# Minibinder contacts with an HTH arsR-type domain protein

The target was an HTH arsR-type domain-containing protein from the Terrabacteria group.

Target sequence: MNRVVLVAKALSDPVRVRMLEMLTQAADEAGAGKPGGMCVCHFVKELGMGQSRVSYHMRVLREAGLVAELQVGKWTYYSLQRYALTGFIRDLEDRLTAAAGE

Starting binder sequence: ELSEEDIELFRLLKRAIKAALKLDNDEDSEEFRAFLEQFERFEEFLESFDPDDEEDYEAFADFYENVTKKVIKILRKLLSSDDDDDDDQ

Here is the predicted structure of the unmutated complex.
Amino acid sequence: MNRVVLVAKALSDPVRVRMLEMLTQAADEAGAGKPGGMCVCHFVKELGMGQSRVSYHMRVLREAGLVAELQVGKWTYYSLQRYALTGFIRDLEDRLTAAAGE
Amino acid sequence: ELSEEDIELFRLLKRAIKAALKLDNDEDSEEFRAFLEQFERFEEFLESFDPDDEEDYEAFADFYENVTKKVIKILRKLLSSDDDDDDDQ
Repeated sequence: MNRVVLVAKALSDPVRVRMLEMLTQAADEAGAGKPGGMCVCHFVKELGMGQSRVSYHMRVLREAGLVAELQVGKWTYYSLQRYALTGFIRDLEDRLTAAAGE
Repeated sequence: ELSEEDIELFRLLKRAIKAALKLDNDEDSEEFRAFLEQFERFEEFLESFDPDDEEDYEAFADFYENVTKKVIKILRKLLSSDDDDDDDQ
């Protein structure tokens, strides 16, 4: 399906935007060259919602390419895929310049 | 020419801006509130939108550009969420 529409849909919920903000902060705290990641349990605590609701939102983000999922033992971790966001920005910029007729 | 994909993307970007506004908790943003009012007026405009009317098409294109630039600015801020090192250098 069209990537720009898929990412825009994923961004159209305040819970998911909050999750991305949390993942961005986690990636920055991990330091340069490290992916960083957050356990699903942290989102349950911080957002005050059940694990199945967190998992649903993370599935939407993962299907849009915005997060990666990793199993570490019995724990599920999520990490930010910055490339998907920068690609979405480029896609939007390309649409803005499409009126130029290139 | 306006495509069905462009209209769908426009609606999704509107929702993304609303989601970002709630995340910022920026109660000081009279600019955001004014933008949302303009957004609502534009949605009323879309109900009577005539793609053959040159003025209608230009109005949509201008608003679409403004919405898109706003979303891009929000996303770029998200990607560099705690970079005070730049200090707008």

All structures and outcomes here came from computational prediction, and none was measured in an assay.

## The surface around target L11, V17 and L20

Design 1 changed L78→M in binder helix 3, where the leucine lay against target L20 and E21. It was predicted to bind better than the starting binder and became the working design. Methionine kept only the L20 contact, so added contacts did not explain the gain, though its flexible, unbranched chain may have fitted more easily.

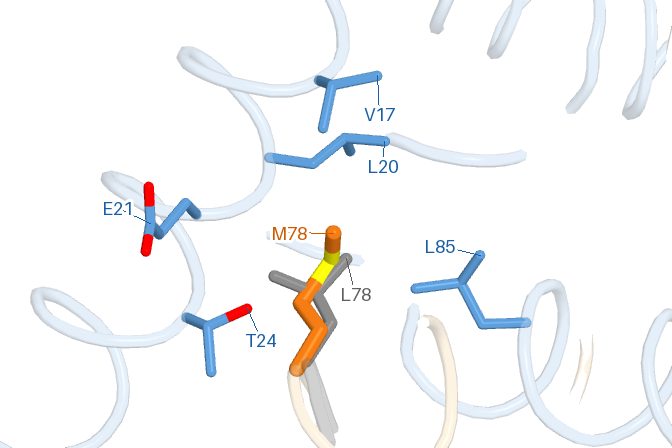
L78→M beside target L20, E21 and L85, with the old side chain in gray, the new one in orange and target residues in blue. In every panel, a dashed line is a polar contact in that particular model; the text goes by what most predictions agree on, which may be fewer bonds.

Design 2 made A20→F in helix 1, replacing an alanine that only grazed target V17. It came out ahead in the prediction and was carried forward. The ring rested against V17, probably covering nonpolar surface that a methyl group could not. Binder S81 lost its hydrogen bond to target D28, while binder D82 moved clear of that like charge.

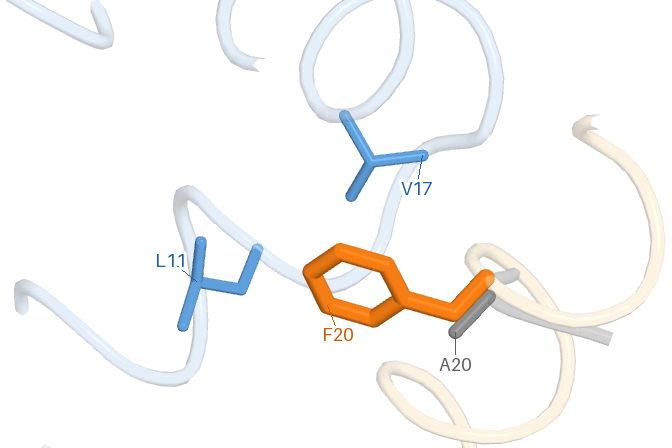
A20→F with target L11 and V17.

Design 3 combined V71→L and L75→M in helix 3. The valine had been just within reach of target F88 and L92, and the leucine had met target L11, F88 and I89. The prediction was about level, so the working design stood. L71 settled against F88 and M75 kept the same partners, suggesting that this patch accepted similar nonpolar side chains.

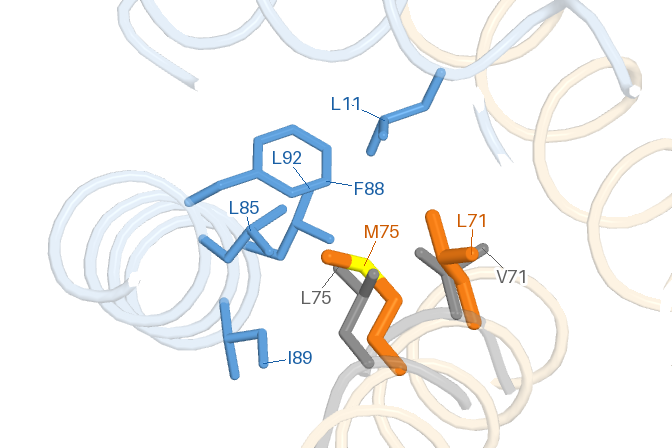
V71→L and L75→M among target L11, F88, I89 and L92.

Design 4 paired L12→T in helix 1, at a contact with target A8 and K9, with M78→L, at the contact with target L20. It was expected to be a weaker binder and was dropped. T12 kept both neighbors and added a backbone hydrogen bond to target S12, while L78 regained target E21. The reversion undid a favorable change, which could account for the loss, so threonine's own effect remained unclear.

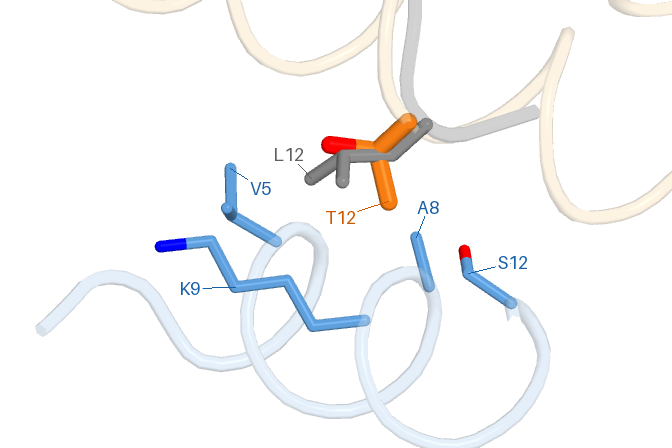
L12→T beside target A8, K9 and S12.

Design 5 introduced R15→F in helix 1 and L79→V in helix 3. The arginine had lain on target S12, and the leucine had touched target R82 and L85, with a backbone hydrogen bond to R82. The pair fell behind in the prediction and was not kept. F15 still met S12, and V79 retained the hydrogen bond and L85 but no longer packed against R82. The shorter reach may have mattered, as may placing a ring beside a polar serine.

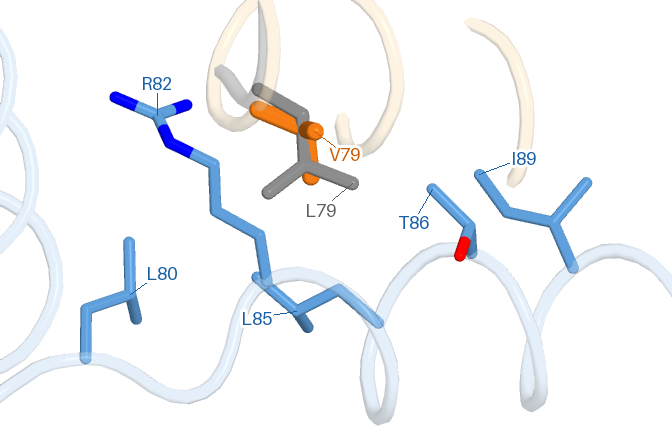
L79→V near target R82, L85 and I89.

## Target residues 8–21 and the C-terminal helix

Design 6 made A16→V in helix 1, next to target L11, and T68→M in helix 3, next to target L92 and L96. Together they were expected to enhance affinity, and both entered the working design. V16 added target A8 and S12, and M68 added target R95. Binder E8 also formed a salt bridge with target K9. Fuller nonpolar packing was a plausible cause, although neither change could be credited alone.

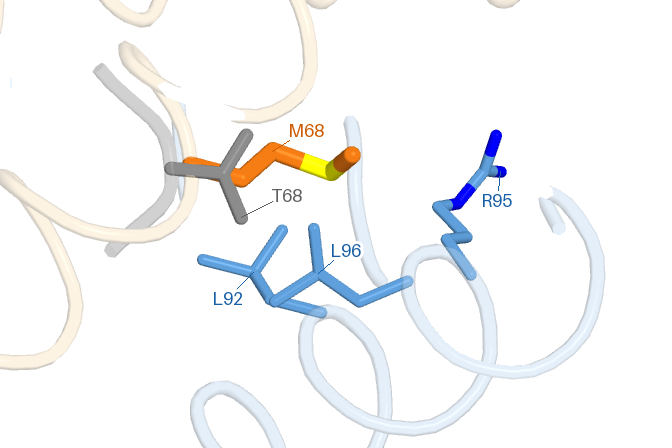
T68→M with target L92, R95 and L96.

Design 7 carried L23→V in helix 1 and R76→K in helix 3. The leucine had touched target V17, R18 and E21, while the arginine had lain on target I89 and formed a salt bridge with target E93. By the model, this design was more likely to bind, and it became the working design. V23 exchanged E21 for target P14, and K76 preserved both interactions. Binder A19 also reached target S12, so the smaller valine may have let helix 1 sit closer, but the two effects were not separated.

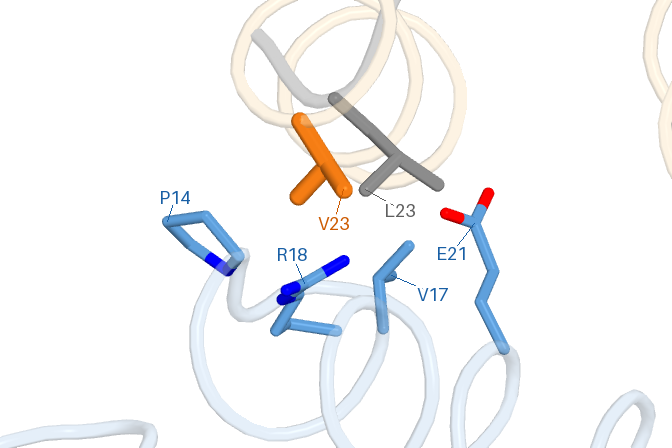
L23→V among target P14, V17, R18 and E21.

Design 8 changed K22→E in helix 1, where lysine touched target P14, and A61→K in helix 3, where alanine had no lasting target contact. Predicted binding hardly moved, and neither change was adopted. E22 still touched P14, and K61 reached target A99. Proline is uncharged, which may explain why a charge reversal beside it appeared tolerated.

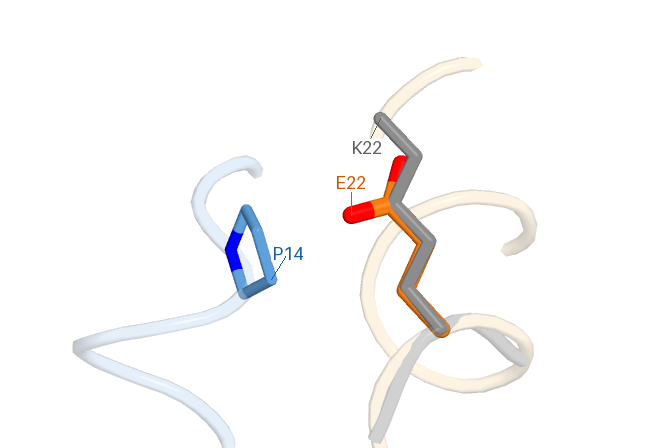
K22→E beside target P14.

Design 9 joined A61→K to R33→N in helix 2, and neither original residue had a persistent target contact. The prediction was again essentially unchanged, leaving the working design in place. N33 stayed off the target, and K61 only brushed target A99 and E102, probably too lightly to matter.

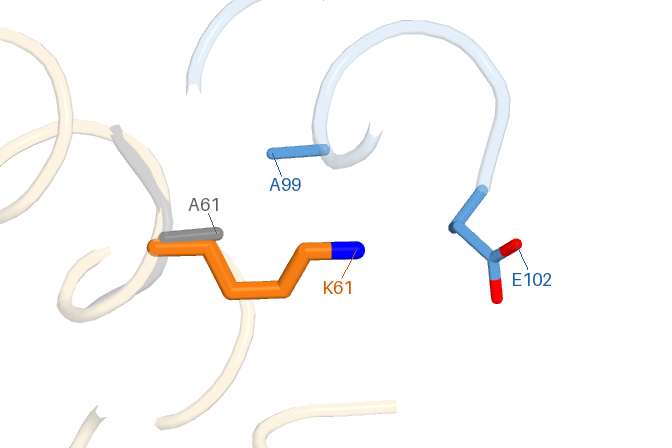
A61→K near target A99 and E102.

Design 10 made M78→A and L79→K. The methionine by then touched target E21 and L85, and the leucine rested on target R82 and L85. The design was predicted to bind far worse and was discarded. A78 had no stable target contact. K79 kept L85 and hydrogen-bonded to target T86, but lost both interactions with R82. Removing nonpolar bulk and placing a positive charge near an arginine could each have contributed.

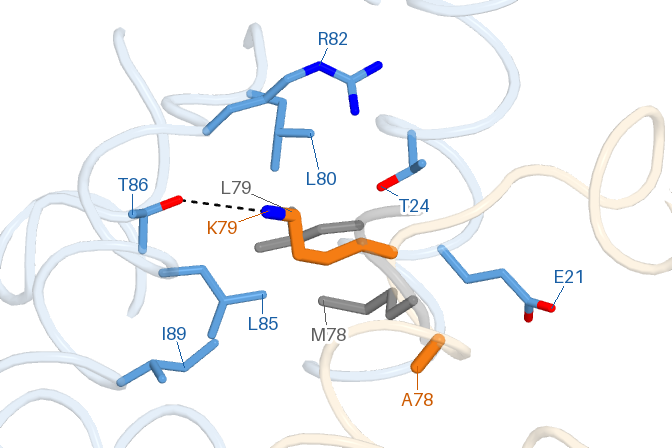
M78→A and L79→K near target E21, R82, L85 and T86.

Design 11 combined A19→K and V23→W in helix 1. The alanine had sat against target S12, D13 and P14, and the valine against target P14, V17 and R18. This was expected to reduce affinity sharply, and the working design was retained. K19 touched only P14, while W23 gave up all its former partners for packing and a hydrogen bond with target E21. Binder V16 and K22 also lost contacts, as though the larger side chains had pushed the helix away.

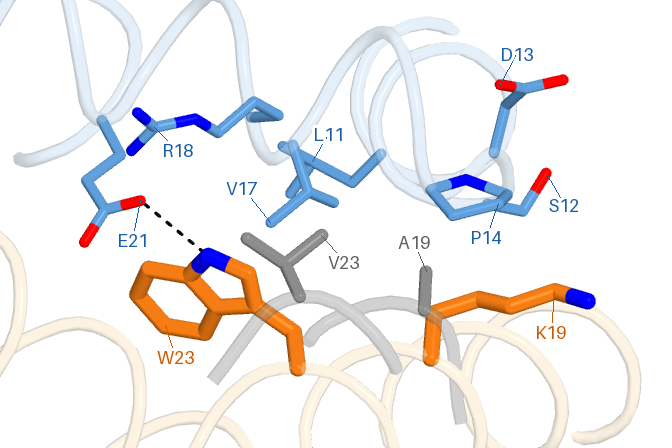
A19→K and V23→W along target S12, D13, P14, V17, R18 and E21.

Design 12 made A61→K, at the position still lacking a regular partner, with E65→M in helix 3, where glutamate touched target L96. It was expected to be a stronger binder, and both changes were carried forward. M65 spread over target L96, A99 and A100, while K61 touched A99 and formed a salt bridge with target E102. Because A61→K had appeared in two neutral designs, the gain probably depended on methionine, which suited this nonpolar patch and may have helped position the lysine.

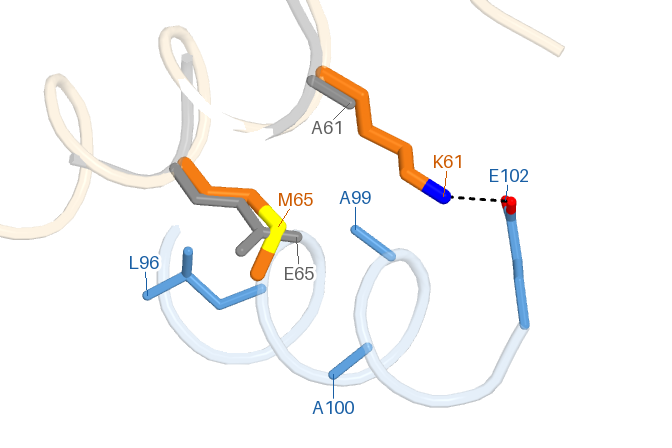
E65→M and A61→K with target L96, A99, A100 and E102.

## Around target L11, P14 and the helix bearing L85

Design 13 paired V16→F, at the contact with target A8, L11 and S12, with K61→R, at the contact with target A99 and E102. It was less likely to bind, by the model, and was set aside. F16 kept L11 and reached target V17 but lost A8 and S12, and R61 lost the salt bridge. Either an oversized ring or the missing charge pair could have been responsible.

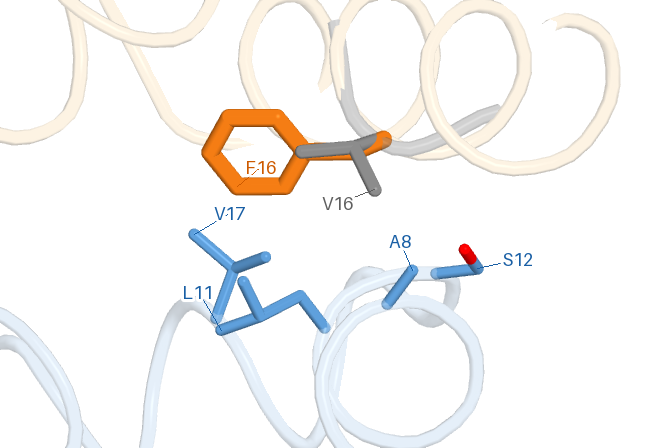
V16→F among target A8, L11, S12 and V17.

Design 14 introduced A19→M, facing target S12, D13 and P14, and K76→N, removing the lysine that met target I89 and E93. It came out behind in the prediction and was not adopted. M19 gained no partners, and the short, neutral N76 lost the salt bridge and scarcely reached I89. That loss was a likely cause, although crowding was also possible, since binder K22 left P14, as it had in the design with K19.

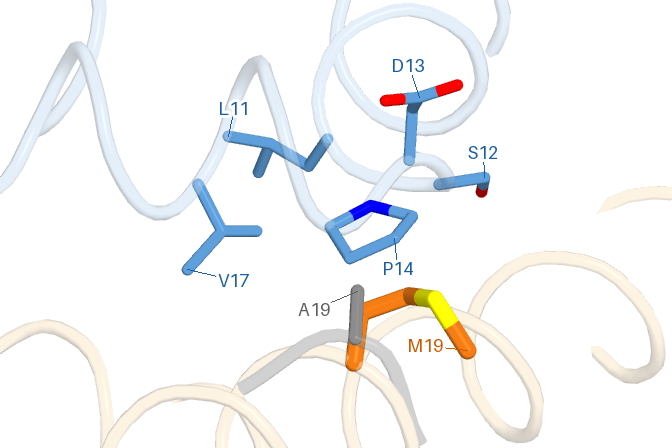
A19→M beside target S12, D13 and P14.

Design 15 changed R15→Q, next to target S12, and L75→H, next to target L11, F88 and I89. It was predicted to bind about as well as the working design, which was kept. Q15 still met S12, and H75 exchanged F88 for target L85. Binder V71 moved onto F88, perhaps compensating for the more polar residue.

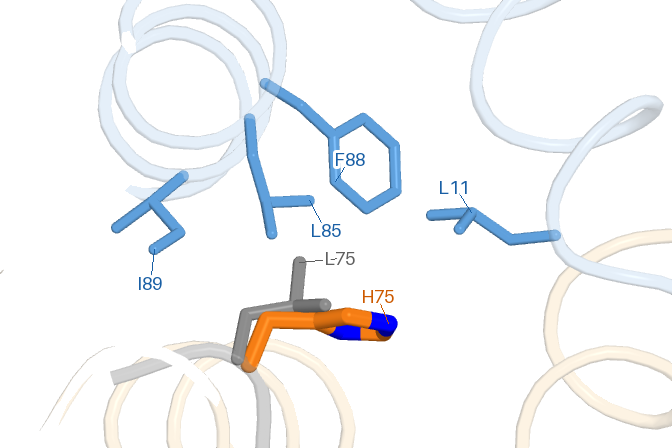
L75→H among target L11, L85, F88 and I89.

Design 16 made Y64→H and L79→M in helix 3. The tyrosine had lightly touched target R95, and the leucine had contacted target R82 and L85. The result was predicted to bind worse and was dropped. H64 had no regular partner, and M79 lay on L85 and target T86, losing its packing and hydrogen bond with R82. Every replacement of L79 had lost that packing, suggesting that leucine fitted best, although each came with a second change.

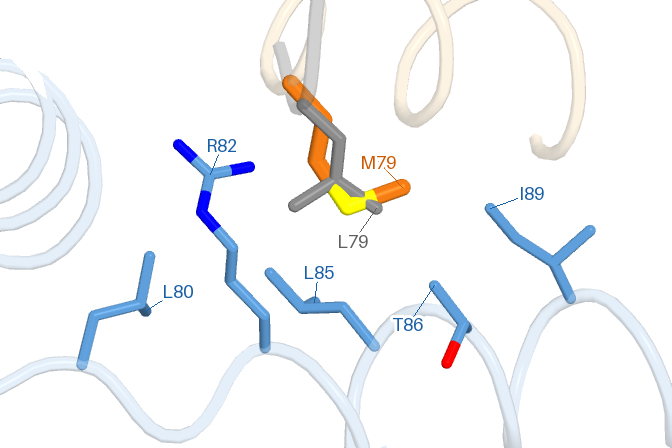
L79→M near target R82, L85 and T86.

## What the target wants from a binder

Design 12 was the best overall. It had a confidently modelled interface and was predicted to bind far better than the starting binder, carrying A16→V, A20→F, L23→V, A61→K, E65→M, M68 in place of T68, R76→K and L78→M.

Final binder sequence: ELSEEDIELFRLLKRVIKAFLKVDNDEDSEEFRAFLEQFERFEEFLESFDPDDEEDYEAFKDFYMNVMKKVIKILKKMLSSDDDDDDDQ

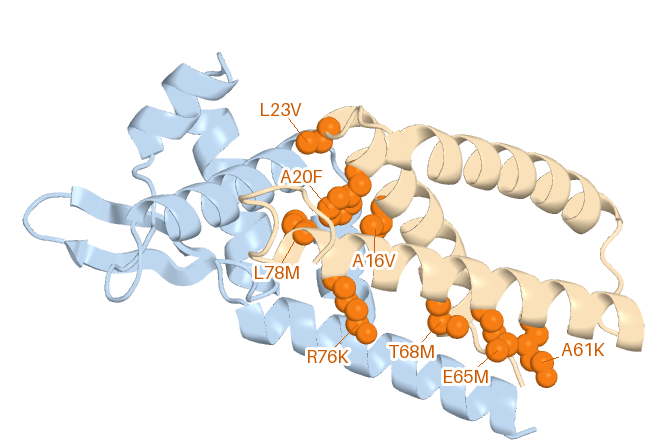
The final complex, with the target in pale blue, the binder in pale orange and side chains that differ from the start as orange spheres.

On binder helix 1, the predictions favored compact nonpolar residues at 16, 19 and 23, facing the target from A8 to R18, and an aromatic ring at 20 against target V17. On helix 3, they favored methionines at 65 and 68 over the target's L92–A100 surface, and methionine at 78 with leucine at 79 near target L85 and R82. Binder I72 and L75 completed this face, though 75 appeared tolerant. Lysines at 61 and 76 paired with target E102 and E93, and binder E5, D6 and E8 supplied salt bridges to target R95 and K9.

The predictions argued against bulky residues at 16, 19 and 23, a short neutral residue at 76, alanine at 78 and replacement of L79. Those cautions all rested on paired changes, and only L78→M and A20→F were assessed singly.